# Substitutions in a minibinder against a bacterial four-helix bundle protein

A lone tryptophan, the only one in this bacterial four-helix bundle protein, offered its broad ring to a 64-residue minibinder. It belonged to a helical site that mixed nonpolar patches with charged side chains.

Target sequence: MDALENLDVWKRSCRLSVELYKLLSDCREFGFRDQVTRSALSVPSNIAEGYERDSSKEFSRFLKIAKGSCGELRTQLYIGTEAGFIEKAKALQMIQEAAEISRMLQGLIKRYGSFNHQN

Starting binder: MTEEQRQELKRKLAALDPNAPDFEKKLKALIDMYAEYSGFDLMPIFPYFTPKIFAPFLKVLLDQ

Predicted structure:
């Protein structure tokens, strides 16, 4: 497994999660805040879970779950922006970061999925 | 937080033994120090990781 690439996408997802906690710290829409922070933290949590399994097949599976959490997060941020829960410029920055993380995850999924085909 | 405080946390984190029975307790003590130095409480984030995974997570935050 390529530890350097895993560290980059994992590190970015960790930082995005903390930035979202900080952005939403004064958000009084508690149900929205809880859903966003849960979706954000699911990204680095699932990357780490797959990494610890020490199996290309399991890593790819958990990366797909993390990528799904990125999609969920992006949707929640779009909705929060339209509902007026989040400042638009900040939300767009975080949506873009989540999209970049999703693309990095897709590249890793393809890489470790290729190992499965070699069997 | 100051660079000196950041390096102190980094050294204490690196000194922890993930296999020691007090690893989680010591890690939570570092979360308290991080909150004191930075003003940001990581305890609500802690349950999303195992202690062994939270340690590298904290290191990522300290490496900024």
């Amino acid at each position: 497994m390529d530890a350097l690439e895993n560290l980059d996408v994992w590190k970015r997802s960790c930082r995005l999660s903390v930035e979202l906690y900080k952005l939403l710290s004064d958000c009084r829409e508690f149900g929205f805040r809880d859903q966003v922070t849960r979706s954000a933290l699911s990204v680095p949590s699932n990357i780490a879970e797959g990494y610890e399994r020490d199996s290309s097949k399991e890593f790819s599976r958990f990366l797909k779950i993390a990528k799904g959490s990125c999609g969920e997060l992006r949707t929640q941020l779009y909705i929060g922006t339209e509902a007026g829960f989040i400042e638009k410029a900040k939300a767009l920055q975080m949506i873009q970061e989540a999209a970049e993380i999703s693309r990095m995850l897709q590249g890793l999924i393809k890489r470790y999925g290729s190992f499965n085909h070699q069997n | 937080m100051t660079e000196e405080q950041r390096q102190e946390l980094k050294r204490k984190l690196a000194a922890l033994d993930p296999n020691a029975p007090d690893f989680e307790k010591k890690l939570k003590a570092l979360i308290d120090m991080y909150a004191e130095y930075s003003g940001f409480d990581l305890m609500p984030i802690f349950p999303y990781f195992t202690p062994k995974i939270f340690a590298p997570f904290l290191k990522v935050l300290l490496d900024q």

All structures and outcomes here were computed predictions, and none was tested by experiment.

At the start, the binder's fourth helix lay against target Trp10, Cys14, Arg15 and Val18, and also reached Ala48 and Glu52. Its third helix and the adjoining loops covered a second patch around target Tyr21, Leu41 and Ser45. Each mutant was made from, and compared with, the current lead, meaning the best design up to that point.

## Tyr48→Glu

Tyr48→Glu, in the binder's third helix, was computed to be strongly unfavorable. The tyrosine had rested against target Arg38 and Leu41, with a backbone hydrogen bond to Ser45, whereas the mutant could not be placed reliably. Glutamate might seem a good partner for arginine, but the ring's packing surface probably mattered more.

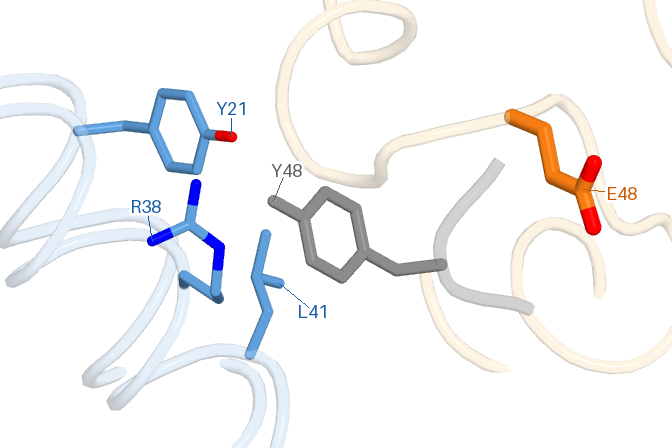
Tyr48→Glu is overlaid on the earlier design's pose, with the old side chain gray, the new one orange and target Tyr21, Arg38 and Leu41 blue. Only one of the repeated predictions is pictured each time, with dashes for its possible hydrogen bonds; some don't hold up in repeat predictions, and the text doesn't count them.

## Phe40→Val

Predicted affinity was higher with the loop substitution Phe40→Val. Valine kept the phenylalanine's contacts with target Tyr21 and Lys22 but gave up Val18. Binder Asp41 gained a backbone hydrogen bond to target Tyr21, and binder Phe49 reached target Leu41, suggesting that a smaller residue let the region settle closer. This mutant became the current lead.

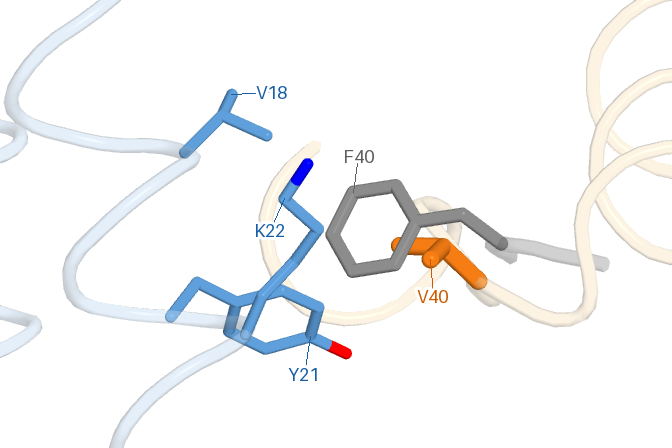
Phe40→Val is shown with target Val18, Tyr21 and Lys22.

## Asp41→Thr and Gln64→Trp

Combining Asp41→Thr with Gln64→Trp gave a much poorer predicted binder. In the current lead, Asp41 made the backbone hydrogen bond to target Tyr21, and the terminal Gln64 leaned on target Arg15. The mutant had no dependable modelled arrangement, so contacts could not apportion the loss.

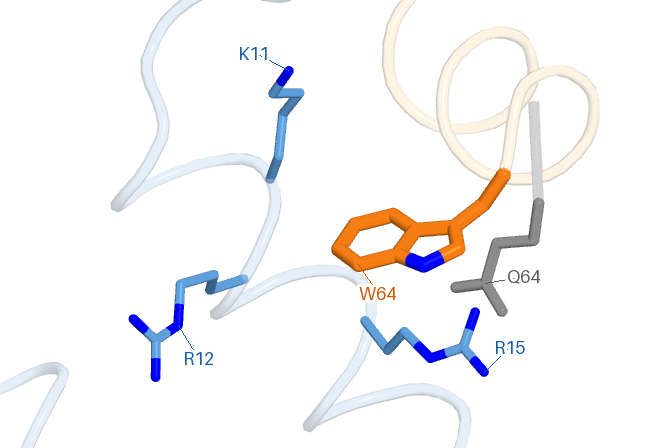
Gln64→Trp appears beside target Lys11, Arg12 and Arg15.

## Val40→Tyr and Tyr48→Ile

Together, Val40→Tyr and Tyr48→Ile were predicted to be very harmful. Valine had touched target Tyr21 and Lys22, and tyrosine target Arg38 and Leu41, but the new complex was too uncertain to interpret. Restoring a ring at one position and removing it at the other could both have contributed.

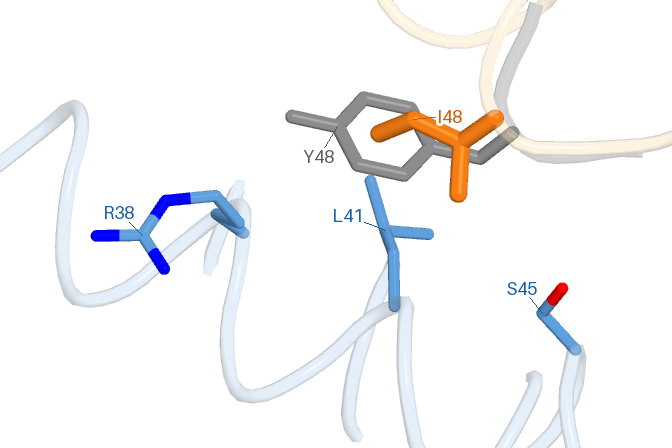
Tyr48→Ile is drawn with target Arg38, Leu41 and Ser45.

## Phe57→Met and Gln64→Met

With Phe57→Met and Gln64→Met, predicted affinity was far lower. In the fourth helix, Met57 retained target Trp10 and Cys14 but lost Val18. Binder Met64 only grazed target Glu19, where glutamine had lain against Arg15. Flexible methionines may have packed less firmly, although neither substitution was tested alone.

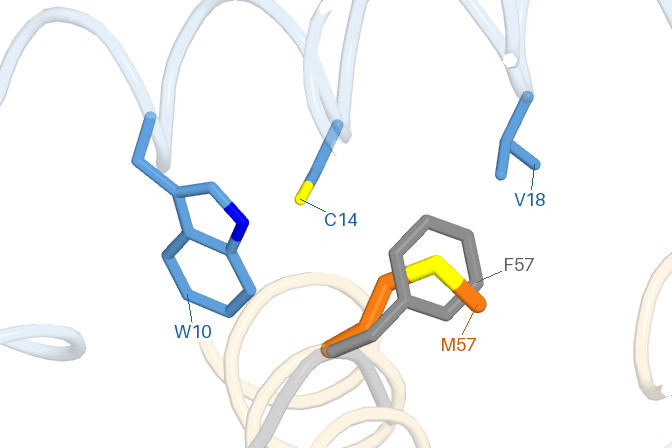
Phe57→Met is shown among target Trp10, Cys14 and Val18.

## Ile53→Thr

Ile53→Thr, in the fourth helix, was computed to be highly unfavorable. Isoleucine had spanned target Leu4, Ala48 and Glu52, while the smaller, more polar threonine reached only Ala48. Binder Phe49 also lost target Pro44, and binder Phe57 lost target Trp10. The isoleucine thus seemed to support its neighbors' packing as well as its own.

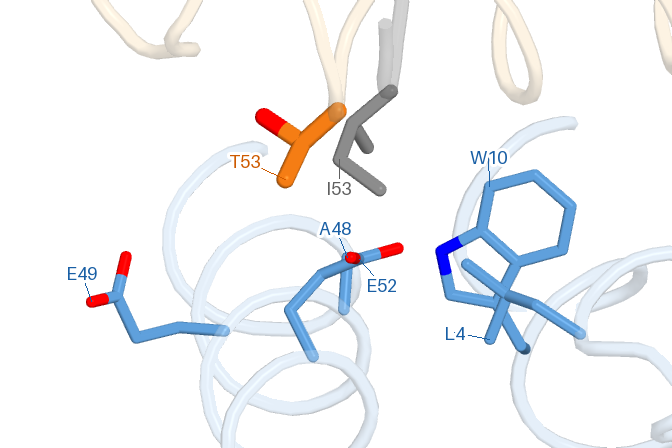
Ile53→Thr appears with target Leu4, Trp10, Ala48, Glu49 and Glu52.

## Gln64→Trp

On its own, Gln64→Trp made a poorer predicted binder. Tryptophan met target Arg15 as glutamine had, but binder Val60 lost its contact with that arginine, perhaps because the large ring competed for it. The setback was milder than when Asp41→Thr was included, which implicated that substitution in the earlier loss.

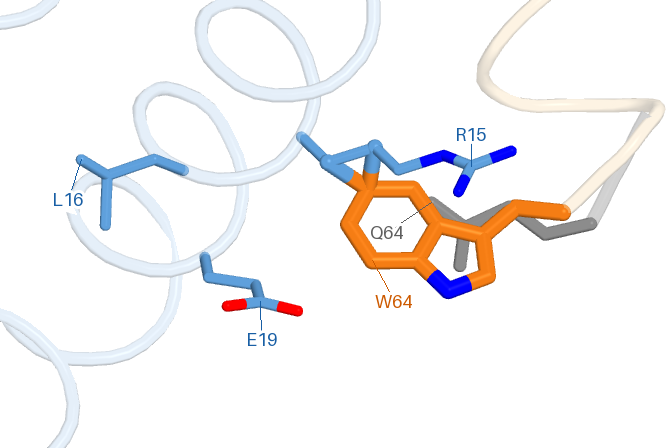
Gln64→Trp is drawn beside target Arg15, Leu16 and Glu19.

## Pro56→Leu

Pro56→Leu, in the fourth helix, was predicted to be helpful. Proline had touched only target Trp10, whereas leucine also reached Leu4 and Glu5. The longer nonpolar side chain probably buried more surface around the tryptophan, and leucine generally suits a helix better than proline does. The current lead now carried Val40 and Leu56.

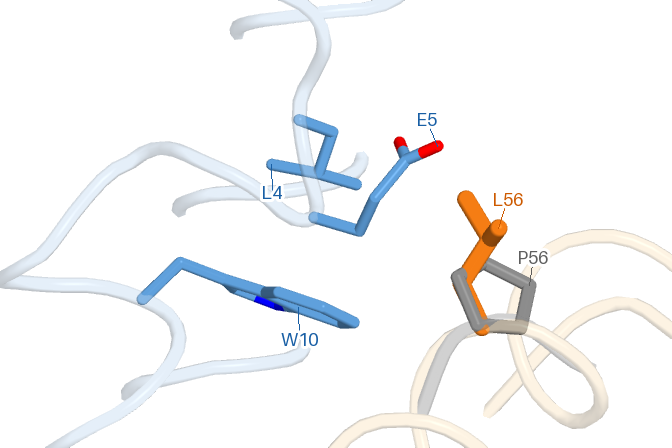
Pro56→Leu is shown with target Leu4, Glu5 and Trp10.

## Phe49→Tyr and Leu56→His

Predicted affinity was much lower after Phe49→Tyr and Leu56→His. The loop phenylalanine had covered target Pro44 and Ser45, and the leucine target Leu4, Glu5 and Trp10. No trustworthy binding geometry emerged for the mutant. Both substitutions put polar groups at packing positions, where burial could be costly, but their effects were not separated.

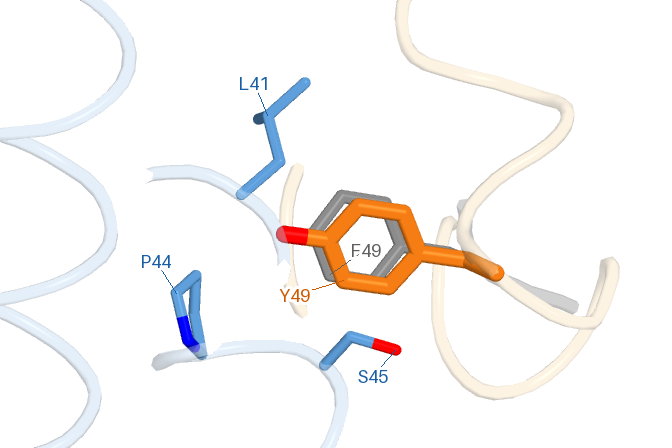
Phe49→Tyr appears alongside target Leu41, Pro44 and Ser45.

## Val40→Glu and Phe57→Leu

The pair Val40→Glu and Phe57→Leu was computed to be strongly unfavorable. Glutamate kept target Lys22 but left Tyr21, and leucine kept target Cys14 but left Trp10 and Val18. Binder Pro44 picked up target Tyr21, while binder Ile53 lost target Leu4. Poorer coverage of the target's aromatic rings was a plausible cause, with either substitution potentially responsible.

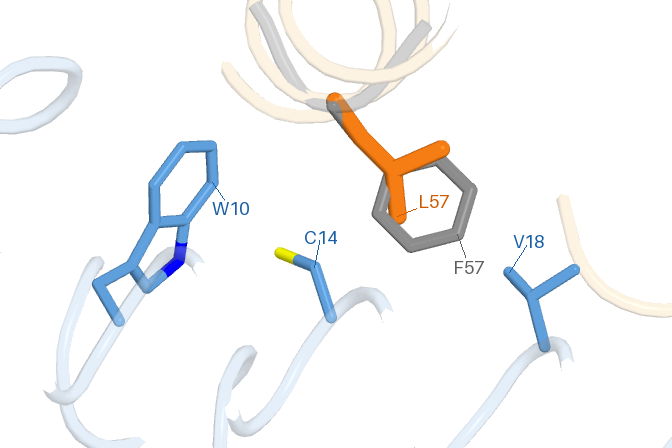
Phe57→Leu is drawn with target Trp10, Cys14 and Val18.

## Leu56→Ile

Leu56→Ile produced a far poorer predicted binder. Isoleucine stayed against target Glu5 and Trp10 but no longer reached Leu4, and a new salt bridge between binder Lys59 and target Glu5 did not compensate. Isoleucine is as large as leucine but branches closer to the backbone, so shape appeared to matter here.

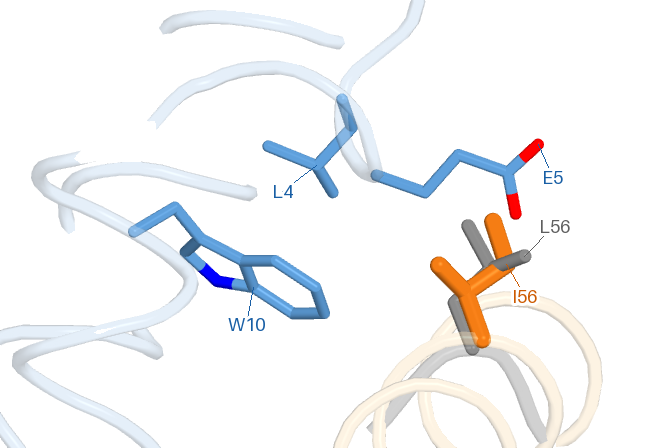
Leu56→Ile is shown beside target Leu4, Glu5 and Trp10.

## Val40→Ile

Val40→Ile was predicted to be harmful. Both side chains lay against target Tyr21 and Lys22, so the contacts did not explain the difference. Valine's advantage over both isoleucine and phenylalanine hinted at limited room around this loop.

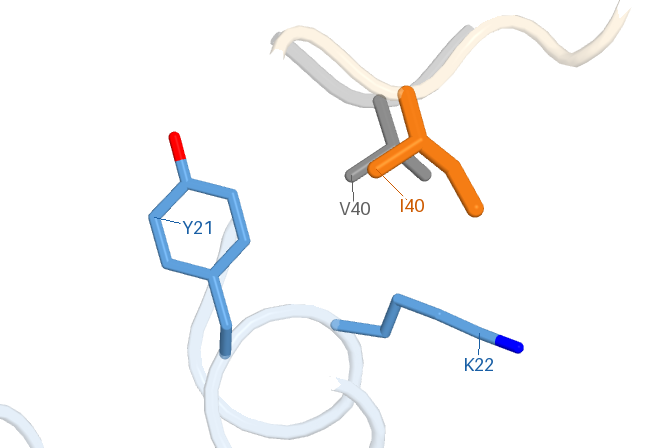
Val40→Ile appears with target Tyr21 and Lys22.

## Leu56→Arg

Predicted affinity was lower with Leu56→Arg. Arginine preserved the contacts with target Leu4, Glu5 and Trp10 and added salt bridges to Glu5 and Glu52. Those ion pairs may not have repaid the cost of stripping water from the charges and ordering a long side chain. The loss was smaller than with isoleucine, consistent with some value in reaching target Leu4.

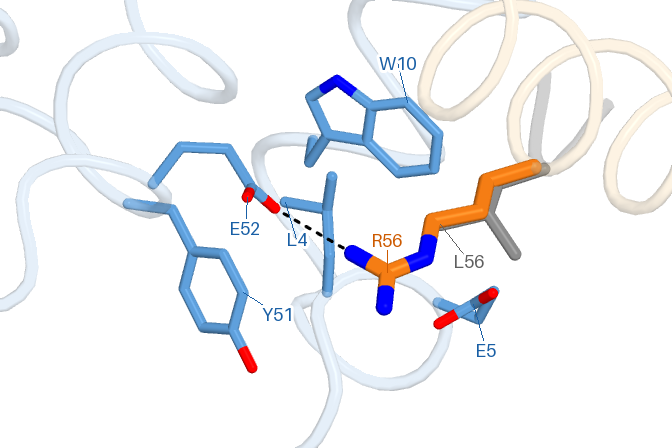
Leu56→Arg is drawn among target Leu4, Glu5, Trp10, Tyr51 and Glu52.

## Tyr48→Ile

Tested alone, Tyr48→Ile was computed to be very unfavorable. Isoleucine kept target Leu41 but lost Arg38 and the backbone hydrogen bond to Ser45. Binder Val60 gained a backbone hydrogen bond to target Arg15 without offsetting this. Since charged and aliphatic replacements both fared badly, the position seemed to favor tyrosine's long, flat shape.

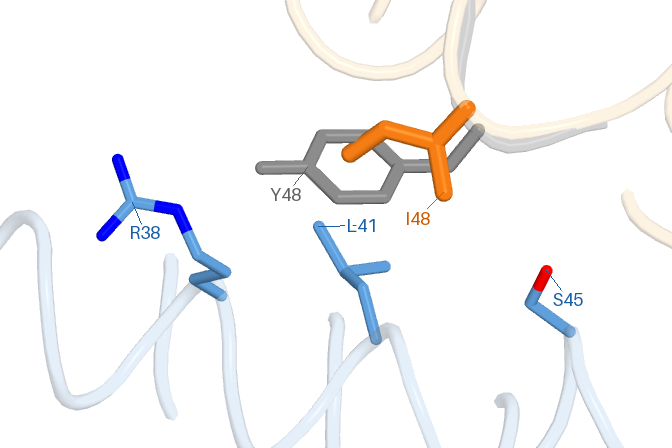
Tyr48→Ile is shown next to target Arg38, Leu41 and Ser45.

## Arg11→Lys and Phe57→Val

The mutant carrying Arg11→Lys and Phe57→Val was a better predicted binder. Binder position 11, in the first helix, made no lasting target contact with either side chain. Val57 kept target Trp10 and Cys14 but lost Val18, and binder Ile53 lost target Leu4, so the contacts did not account for the gain. Compact valine may have fitted well beside the tryptophan, but neither substitution could be credited alone. Both joined Val40 and Leu56 in the current lead.

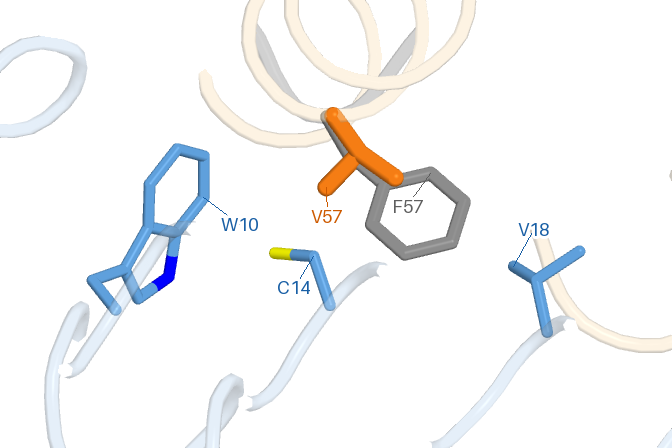
Phe57→Val appears beside target Trp10, Cys14 and Val18.

## Lys59→His

Lys59→His, in the fourth helix, was predicted to be harmful. Lysine had only brushed target Glu5, and histidine made no persistent contact. Because histidine is mostly uncharged at neutral pH, a loose attraction to the glutamate may have been lost.

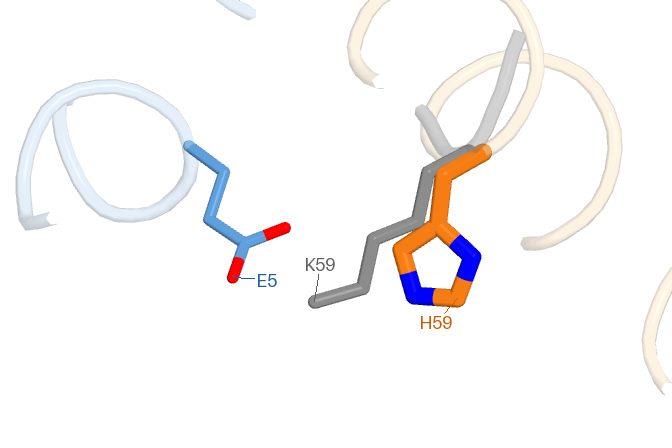
Lys59→His is drawn with target Glu5.

## Ile53→Lys

With Ile53→Lys, predicted affinity was far lower. Isoleucine had sat against target Ala48 and Glu52, whereas the mutant's position on the target was uncertain. Lysine could in principle pair with that glutamate, but this result and the threonine result both pointed to a need for nonpolar bulk.

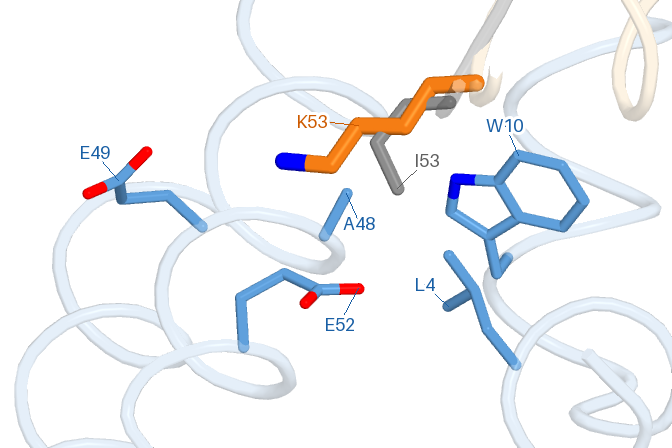
Ile53→Lys is shown with target Leu4, Trp10, Ala48, Glu49 and Glu52.

## The final design

The best design overall carried Arg11→Lys, Phe40→Val, Pro56→Leu and Phe57→Val. It was a far better predicted binder than the starting design, and its interface was modelled with confidence.

Final binder: MTEEQRQELKKKLAALDPNAPDFEKKLKALIDMYAEYSGVDLMPIFPYFTPKIFALVLKVLLDQ

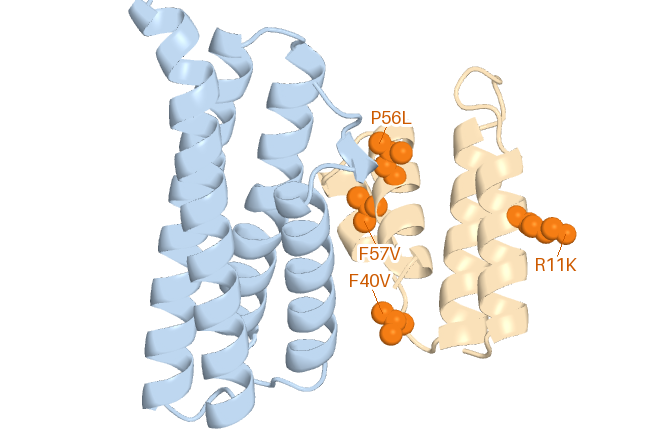
The whole final complex is shown with the target pale blue, the binder pale orange and the side chains that differ from the start as orange spheres.

## What this target wanted from a binder

Around target Trp10, the predictions favored nonpolar side chains of particular shapes. Leucine at binder position 56 outperformed proline, isoleucine and arginine. Valine served at binder position 57, although every replacement there came with a second substitution. Binder Ile53, against target Ala48 and Glu52, was strongly preferred to polar or charged alternatives. Binder Val60 and Leu61 extended this face toward target Arg15 and Val18 but were never varied.

Around target Tyr21 and Leu41, the predictions favored a small nonpolar valine at binder position 40 and the aromatic tyrosine at 48. Binder Asp41, with its backbone hydrogen bond, and the nonpolar Phe49 seemed worth keeping, though the evidence came only from paired substitutions. Binder Ile45 also packed here and went untested. At the binder's edge, Lys59 was preferred to histidine and Gln64 to tryptophan.

The predictions argued against adding bulk at binder position 40, removing the ring at 48, and placing polar or charged side chains at 53 or 56. Well-fitted nonpolar packing was favored even where a replacement brought new salt bridges.